# Designing a minibinder against a molybdopterin-binding protein

Burying a protein surface is a trade: greasy side chains gain by leaving water, while polar groups need new partners for the water they lose. This site demands both kinds of chemistry, since it mixes nonpolar helical surface with a strand and loops bearing polar and charged groups. The target is a molybdopterin-binding protein from Bacillota, possibly one domain of it, and the binder has 86 residues.

Target sequence: MIDTATIIPTGDEIKAGIVFDTDSAAVVQQLVRYNPEMQITRIAPVTDEEDKIEQAIRKAAAASDLVVLIGGSGGGHRYSSTLGKDFTHTALEAMLSPSASRQLFGKNGHLWSCLVCGRLGDALVLNLPGPFVEASAAIEAFVKNAASDDLERINAAMAEAVRKQYP

Starting binder: DNEEITLKELLEVLKKKELKFEVVKLKNGTIVFVYDKNGNIILGFFFNKKGRVYALDPNTTFKFGDDDDDYSVDGSKVLKIIKRFL

Here is the predicted structure of the unmutated complex.
Amino acid sequence: MIDTATIIPTGDEIKAGIVFDTDSAAVVQQLVRYNPEMQITRIAPVTDEEDKIEQAIRKAAAASDLVVLIGGSGGGHRYSSTLGKDFTHTALEAMLSPSASRQLFGKNGHLWSCLVCGRLGDALVLNLPGPFVEASAAIEAFVKNAASDDLERINAAMAEAVRKQYP
Amino acid sequence: DNEEITLKELLEVLKKKELKFEVVKLKNGTIVFVYDKNGNIILGFFFNKKGRVYALDPNTTFKFGDDDDDYSVDGSKVLKIIKRFL
Repeated sequence: MIDTATIIPTGDEIKAGIVFDTDSAAVVQQLVRYNPEMQITRIAPVTDEEDKIEQAIRKAAAASDLVVLIGGSGGGHRYSSTLGKDFTHTALEAMLSPSASRQLFGKNGHLWSCLVCGRLGDALVLNLPGPFVEASAAIEAFVKNAASDDLERINAAMAEAVRKQYP
Repeated sequence: DNEEITLKELLEVLKKKELKFEVVKLKNGTIVFVYDKNGNIILGFFFNKKGRVYALDPNTTFKFGDDDDDYSVDGSKVLKIIKRFL
């Protein structure tokens, strides 16, 4: 049963207020439809620095049943140098045990998203892509599959939902 | 000093701006979701049981379902947030 959630938006442009965090609103919408009594914390956006993102995830997992990381799933140079464009899932997989992950490649052959879900202690941790239509599709797929408590099924459903948003 | 916005006042502002919205009543309060012209959600406002409003903006920590005032926004900030989307 998921009764508490923390949303961790990431990105220097979101932190600076240059880009609005519409993804968090979509996440809240899906989570309250899933559990109308859920207590949701959305923290201030975290800069694209691996150590700060990791610290935020660990703090959130200690306080919540669910942690939703928005952004940083791959496809560019927006991440800190330590998380790199193609290695974000490796860092998440190192933190989470057990976990499931999937890499999604776009038409240009580049990694567009790496989606991970897994456990950090008792908390379920997952990431969403930064683009709104992808994040919205991913979280909708999550809530439809969350009752299964099956990381592989959840990860597969979220990845398929994201892939369908690709041109 | 009367800068808090009521749910009714928020809805009147959204209607005047011709924004699509959805009002969701929950046990812990009321959420108003605001949509753009394409039907994509862009903002959420939560009114707790005490009538205090929280907004999902880029720089504000938000706790939905919590009565903690440290994370609330006042009515003047709500209007500024709405204005930035228009």

All structures and outcomes here are computed, not measured, and each verdict on binding is a model's prediction. Every design is built from the best design so far and compared with it.

## F62V

Problem: The starting binder cannot be placed reliably on the target, so its strand residue Phe62 has no known partners. What does a smaller valine do?

Solution: The design scores below the start and is dropped. Its position remains uncertain, leaving no contacts to explain why.

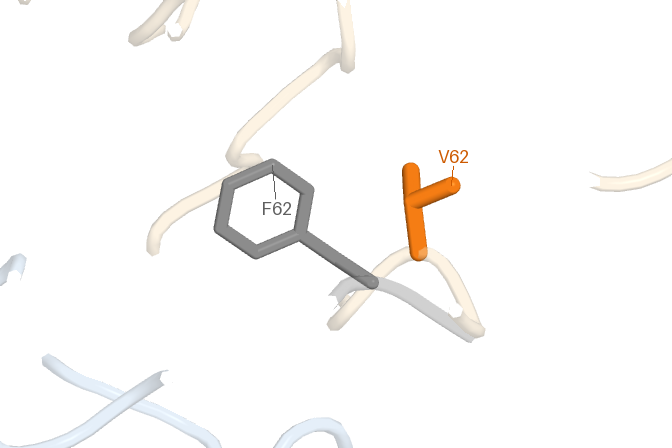
F62V with the old binder overlaid on the new pose, the old side chain gray and the new orange; target residues would be blue, but none is near enough. Throughout, dashed lines are the polar contacts of just the one model drawn; some don't hold up in repeat predictions, and the text doesn't count them.

## I41K

Problem: Binder loop residue Ile41, also without assigned partners, becomes lysine. How does trading a hydrocarbon for a positive charge fare?

Solution: I41K is predicted to impair binding and is discarded. Losing nonpolar surface may matter, but no dependable pose supports that inference.

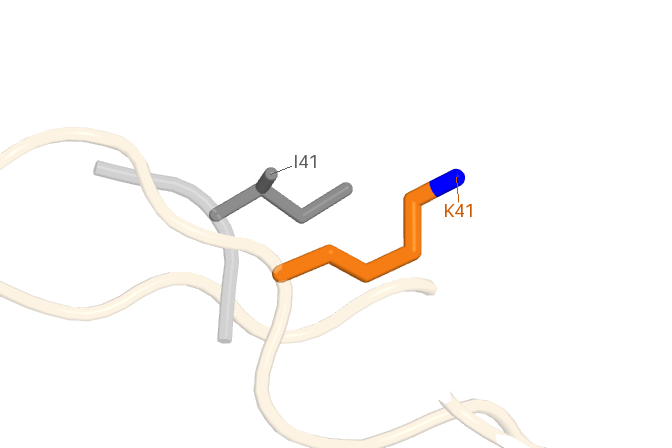
I41K with the old binder overlaid on the new pose, and no target residue near enough to draw.

## N40F

Problem: Binder loop residue Asn40 has no established contacts. What follows when an aromatic phenylalanine replaces it?

Solution: This design scores below the start, so asparagine stays. The binding arrangement is still unresolved, and so is the cause.

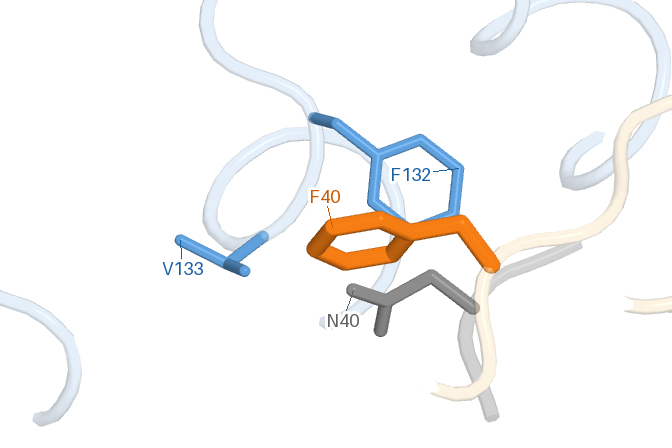
N40F beside target Phe132 and Val133.

## F33L

Problem: Binder strand residue Phe33, its partners unknown, becomes leucine. What is the effect of losing the ring while staying nonpolar?

Solution: The replacement is predicted to impair binding and is rejected. No trustworthy contacts emerge to account for it.

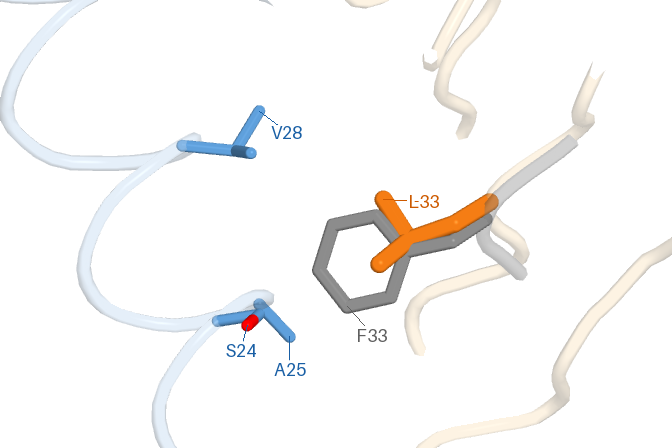
F33L near target Ser24, Ala25 and Val28, with the old binder overlaid on the new pose.

## L56R and D57N

Problem: Binder loop residues Leu56 and Asp57, neither with known partners, become arginine and asparagine. How does a more positive loop fare?

Solution: The pair scores below the start and is dropped. The pose stays uncertain, and neither replacement can be blamed individually.

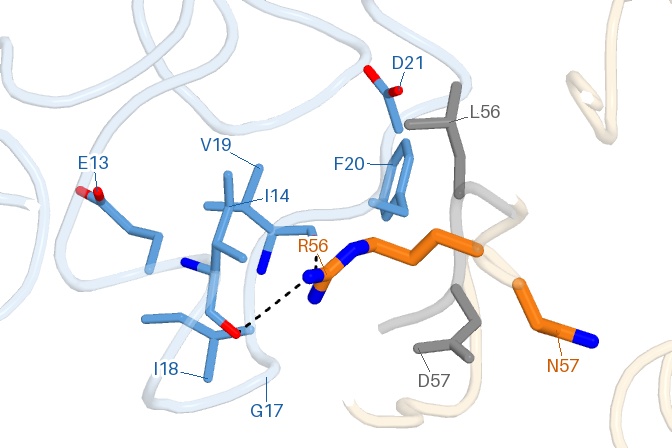
L56R and D57N near target Glu13, Ile14 and Gly17 through Asp21, with the old binder overlaid on the new pose.

## L43N

Problem: Binder strand residue Leu43 has no assigned contacts. What happens when polar asparagine takes its place?

Solution: L43N is predicted to improve binding and is carried forward. The binder now takes a credible position, with Asn43 just grazing target Ala25. So faint a contact hardly explains the gain, which may come indirectly from how the binder sits.

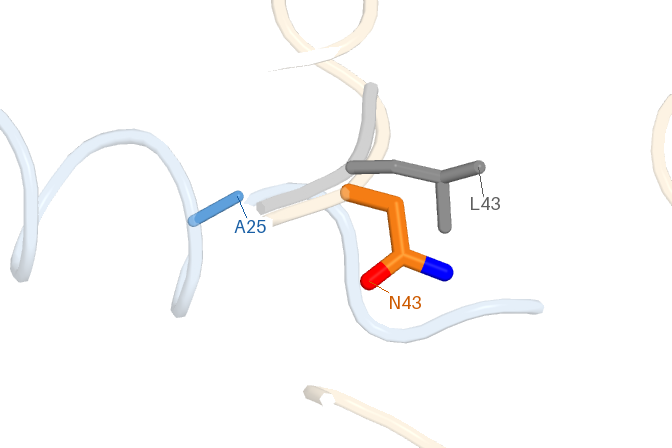
L43N beside target Ala25.

## N28M

Problem: Binder loop residue Asn28 makes no consistent contact with the target. What does a longer, nonpolar methionine do?

Solution: The design scores level with the best design so far and is not adopted. Met28 reaches target Glu37, and binder Pro58 meets target Phe20. A charged loop residue probably offers methionine little useful burial.

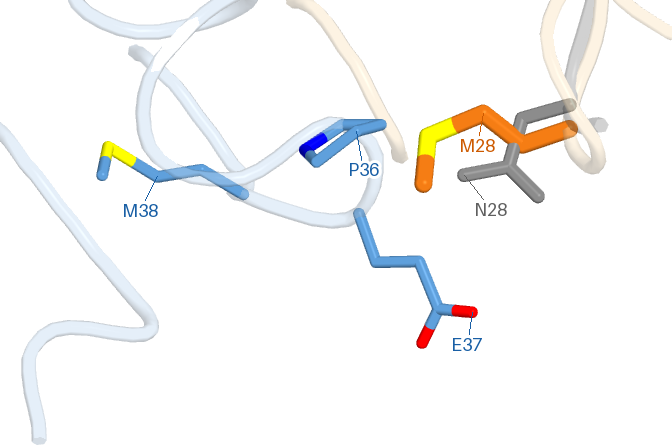
N28M near target Pro36, Glu37 and Met38.

## F64L

Problem: Binder strand residue Phe64 rests against target Val32, Met38 and Ile40, and shares a backbone hydrogen bond with Ile40. How does leucine compare?

Solution: F64L is predicted to improve binding greatly and joins L43N. Leu64 touches only Ile40, keeping the hydrogen bond. Elsewhere, binder Leu26, Lys27 and Phe62 gain contact with target Pro36, Glu37 and Arg42, respectively. The smaller side chain may let the surrounding surfaces settle together.

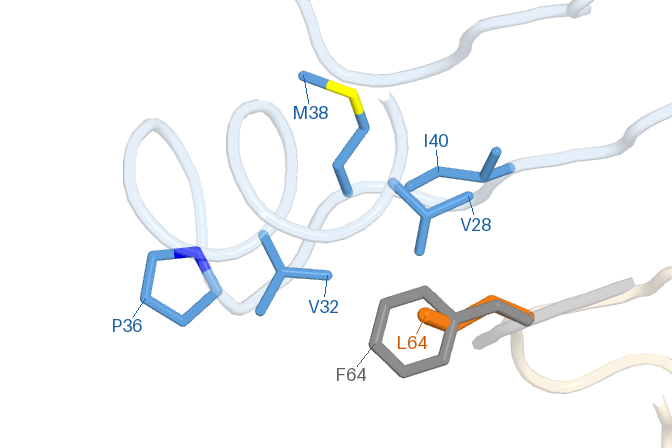
F64L among target Val28, Val32, Pro36, Met38 and Ile40.

## N59Q

Problem: Binder loop residue Asn59 has no lasting target contact. What comes of extending its amide by one carbon, to glutamine?

Solution: It scores below the best design so far, and asparagine remains. Gln59 hydrogen-bonds to the backbone of target Ile14, but binder Ile42 leaves target Thr22 and binder Asp57 loses its bond to target Arg42. These shifts may cost more than the new contacts supply.

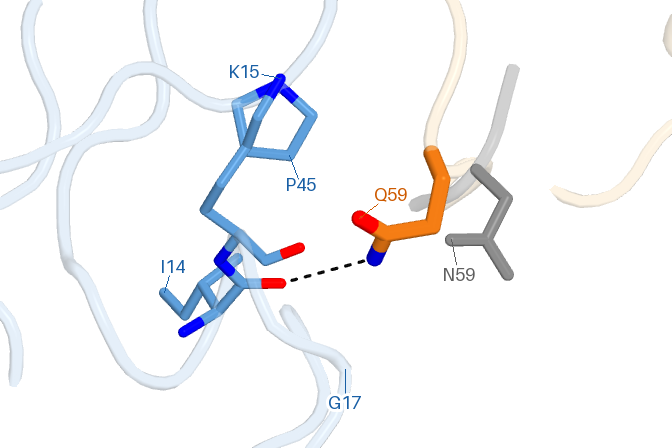
N59Q near target Ile14, Lys15, Gly17 and Pro45.

## L56D

Problem: Binder loop residue Leu56 lies against target Ala25, Val28 and Arg42, with its backbone hydrogen-bonded to that arginine. How does negatively charged aspartate fare here?

Solution: L56D is predicted to impair binding severely and is discarded. The binder can no longer be placed reliably. Despite the nearby arginine, putting a charge against alanine and valine probably sacrifices important nonpolar contact.

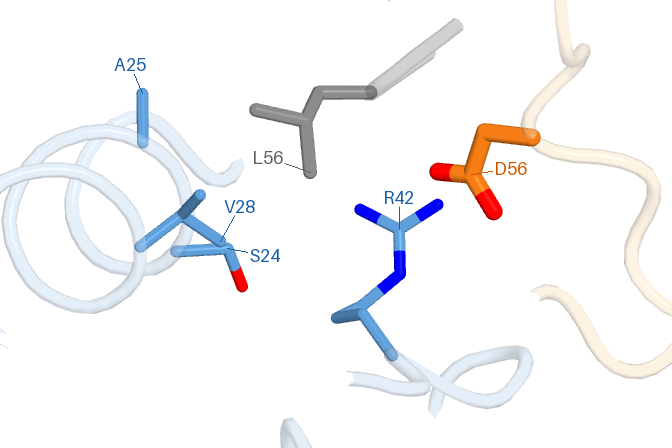
L56D overlaid on the earlier design's pose, near target Ser24, Ala25, Val28 and Arg42.

## L56F

Problem: Binder Leu56, touching the same target Ala25, Val28 and Arg42, now becomes phenylalanine. What does a larger nonpolar group do?

Solution: This design scores far below the best design so far, so leucine stays. Phe56 retains Ala25 and Val28 but loses both interactions with Arg42, and binder Lys27 loses a salt bridge to target Glu37. Taken with aspartate, this suggests that the spot needs leucine's shape as well as its greasiness.

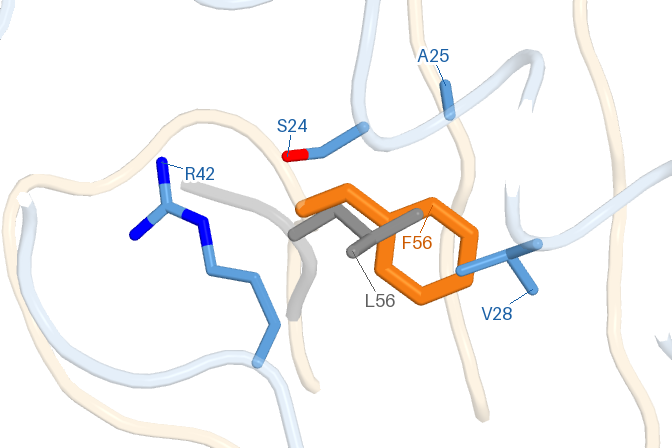
L56F among target Ser24, Ala25, Val28 and Arg42.

## L64I

Problem: Binder Leu64 contacts target Ile40 through its side chain and a backbone hydrogen bond. What happens with its isomer, isoleucine?

Solution: Predicted binding is essentially unchanged, and leucine is retained. Ile64 preserves both interactions, although the binder's polar links from Lys27 to target Glu37 and from Asp66 to target Gln39 lapse. Moderate size seems to matter more here than where the chain branches.

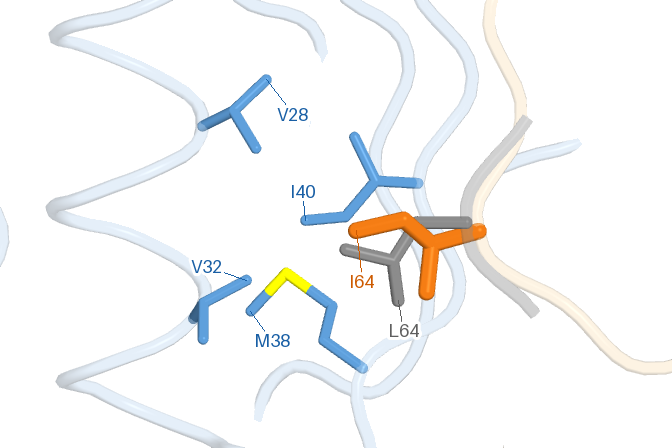
L64I near target Val28, Val32, Met38 and Ile40.

## L26F

Problem: Binder strand residue Leu26 nestles against target Val32 and Pro36. How does phenylalanine compare?

Solution: A large predicted impairment of binding rules it out. Phe26 keeps Pro36 but loses Val32, while binder Ile42 and Asp66 part from target Thr22 and Gln39. The rigid ring may fit poorly enough to shift the binder.

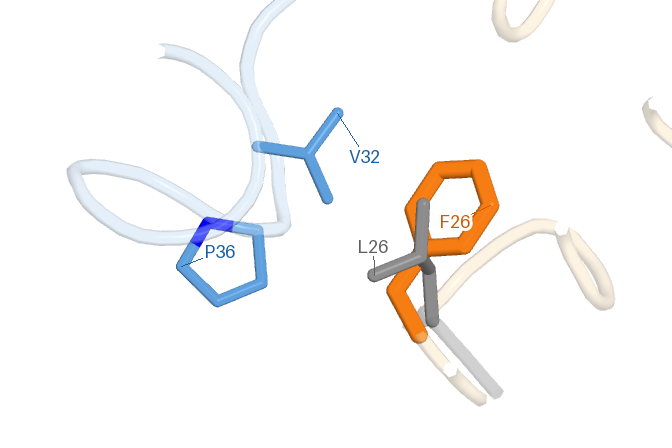
L26F beside target Val32 and Pro36.

## D57N

Problem: The backbone of binder loop residue Asp57 hydrogen-bonds to target Arg42. What does neutral asparagine do, this time alone?

Solution: D57N scores below the best design so far and is dropped. Asn57 instead touches target Asp21 and bonds to its backbone. Binder Thr60 also loses its bond to Arg42, while binder Pro58 gains one. Aspartate's charge may help hold this loop in a favorable arrangement around the arginine.

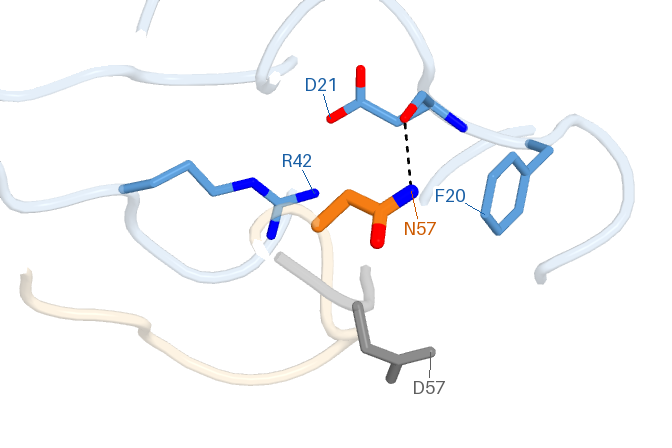
D57N near target Phe20, Asp21 and Arg42.

## G44A and G65N

Problem: Binder strand residue Gly44 has no regular target contact, and binder loop residue Gly65 only brushes target Gln39. What follows when they become alanine and asparagine?

Solution: Together they are predicted to improve binding, and both are carried forward. Ala44 still makes no regular contact. Asn65 lies along target Glu37, Met38 and Gln39, bonding its side chain to the backbones of Pro36 and Met38 and its own backbone to Gln39. Binder Pro58 and Arg84 also reach target Gly17.

An amide suits exposed backbone groups, and replacing glycines may stiffen the binder. Neither replacement is tested alone, so the credit stays with the pair.

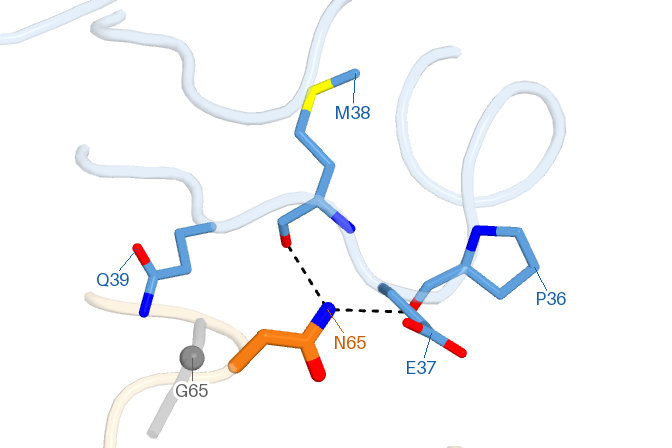
G65N beside target Pro36, Glu37, Met38 and Gln39.

## N59Q with Ala44 and Asn65 in place

Problem: Binder Asn59 now lightly touches target Lys15. How does glutamine fare in this setting?

Solution: It scores about even with the best design so far and is not kept. Gln59 bonds to the backbone of target Lys15, and binder Pro58 meets target Pro45. In neither setting does glutamine's new bond bring a net gain, perhaps because it merely replaces one with water.

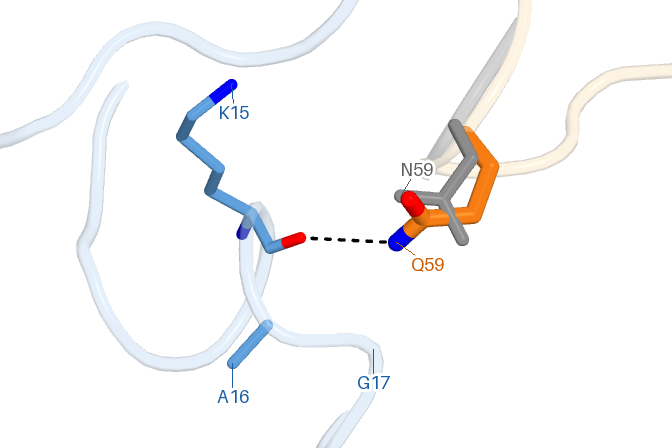
N59Q near target Lys15, Ala16 and Gly17.

## P58S

Problem: Binder loop residue Pro58 sits against target Gly17. What does a more flexible, polar serine do?

Solution: P58S is predicted to impair binding sharply and is rejected. The Ser58 backbone bonds to target Arg42, but the Gly17 contact goes. Binder Leu56 leaves target Ser24 and Arg42, and binder Ile42 leaves target Thr22. Proline's ring probably holds the loop in a shape that supports these contacts.

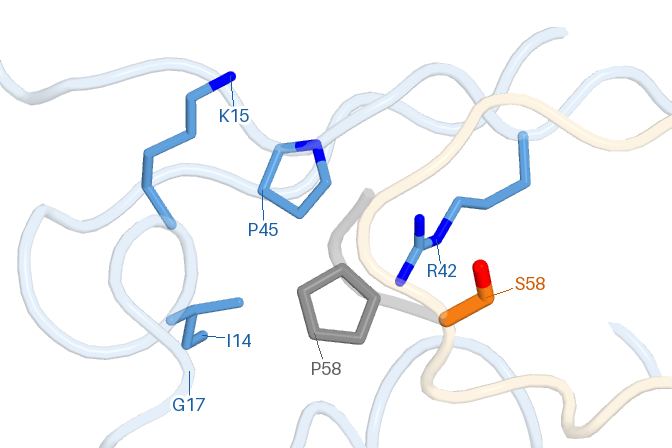
P58S near target Ile14, Lys15, Gly17, Arg42 and Pro45.

## What this target wants

The best design overall carries L43N, G44A, F64L and G65N. It scores far above the start, and its interface is modelled with confidence.

Final binder: DNEEITLKELLEVLKKKELKFEVVKLKNGTIVFVYDKNGNIINAFFFNKKGRVYALDPNTTFKLNDDDDDYSVDGSKVLKIIKRFL

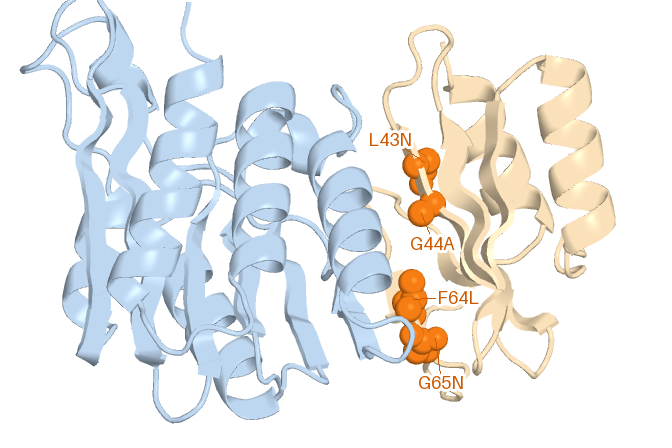
The final complex, with the target pale blue, the binder pale orange and side chains that differ from the start as orange spheres.

The predictions favor nonpolar cover for the target's helical surface. Binder Leu26 and Leu64 meet target Val32, binder Phe33 and Phe62 meet target Val28, and binder Ile41 spans target Ala25, Ala26, Gln29 and Phe132. Binder Leu56 lies against target Ser24, Ala25 and Arg42. Leucine is preferred at binder positions 26 and 56, and leucine or isoleucine at 64.

They also favor pairing with the target's strand, where binder Phe62 and Leu64 make backbone hydrogen bonds with target Arg42 and Ile40. Binder Asn65, introduced alongside Ala44, extends the bonding into the adjoining loop. Binder Asp57 and Thr60 offer their backbones to target Arg42, in a loop that does best with aspartate at 57 and proline at 58. At binder position 43, asparagine is favored over leucine for reasons that remain unclear.

The predictions argue against phenylalanine at binder positions 26, 56 and 64, a charge at 56, and serine in place of Pro58. Extra reach from binder positions 28 and 59 brings no predicted benefit, so a new contact is best judged by what happens to the rest of the interface.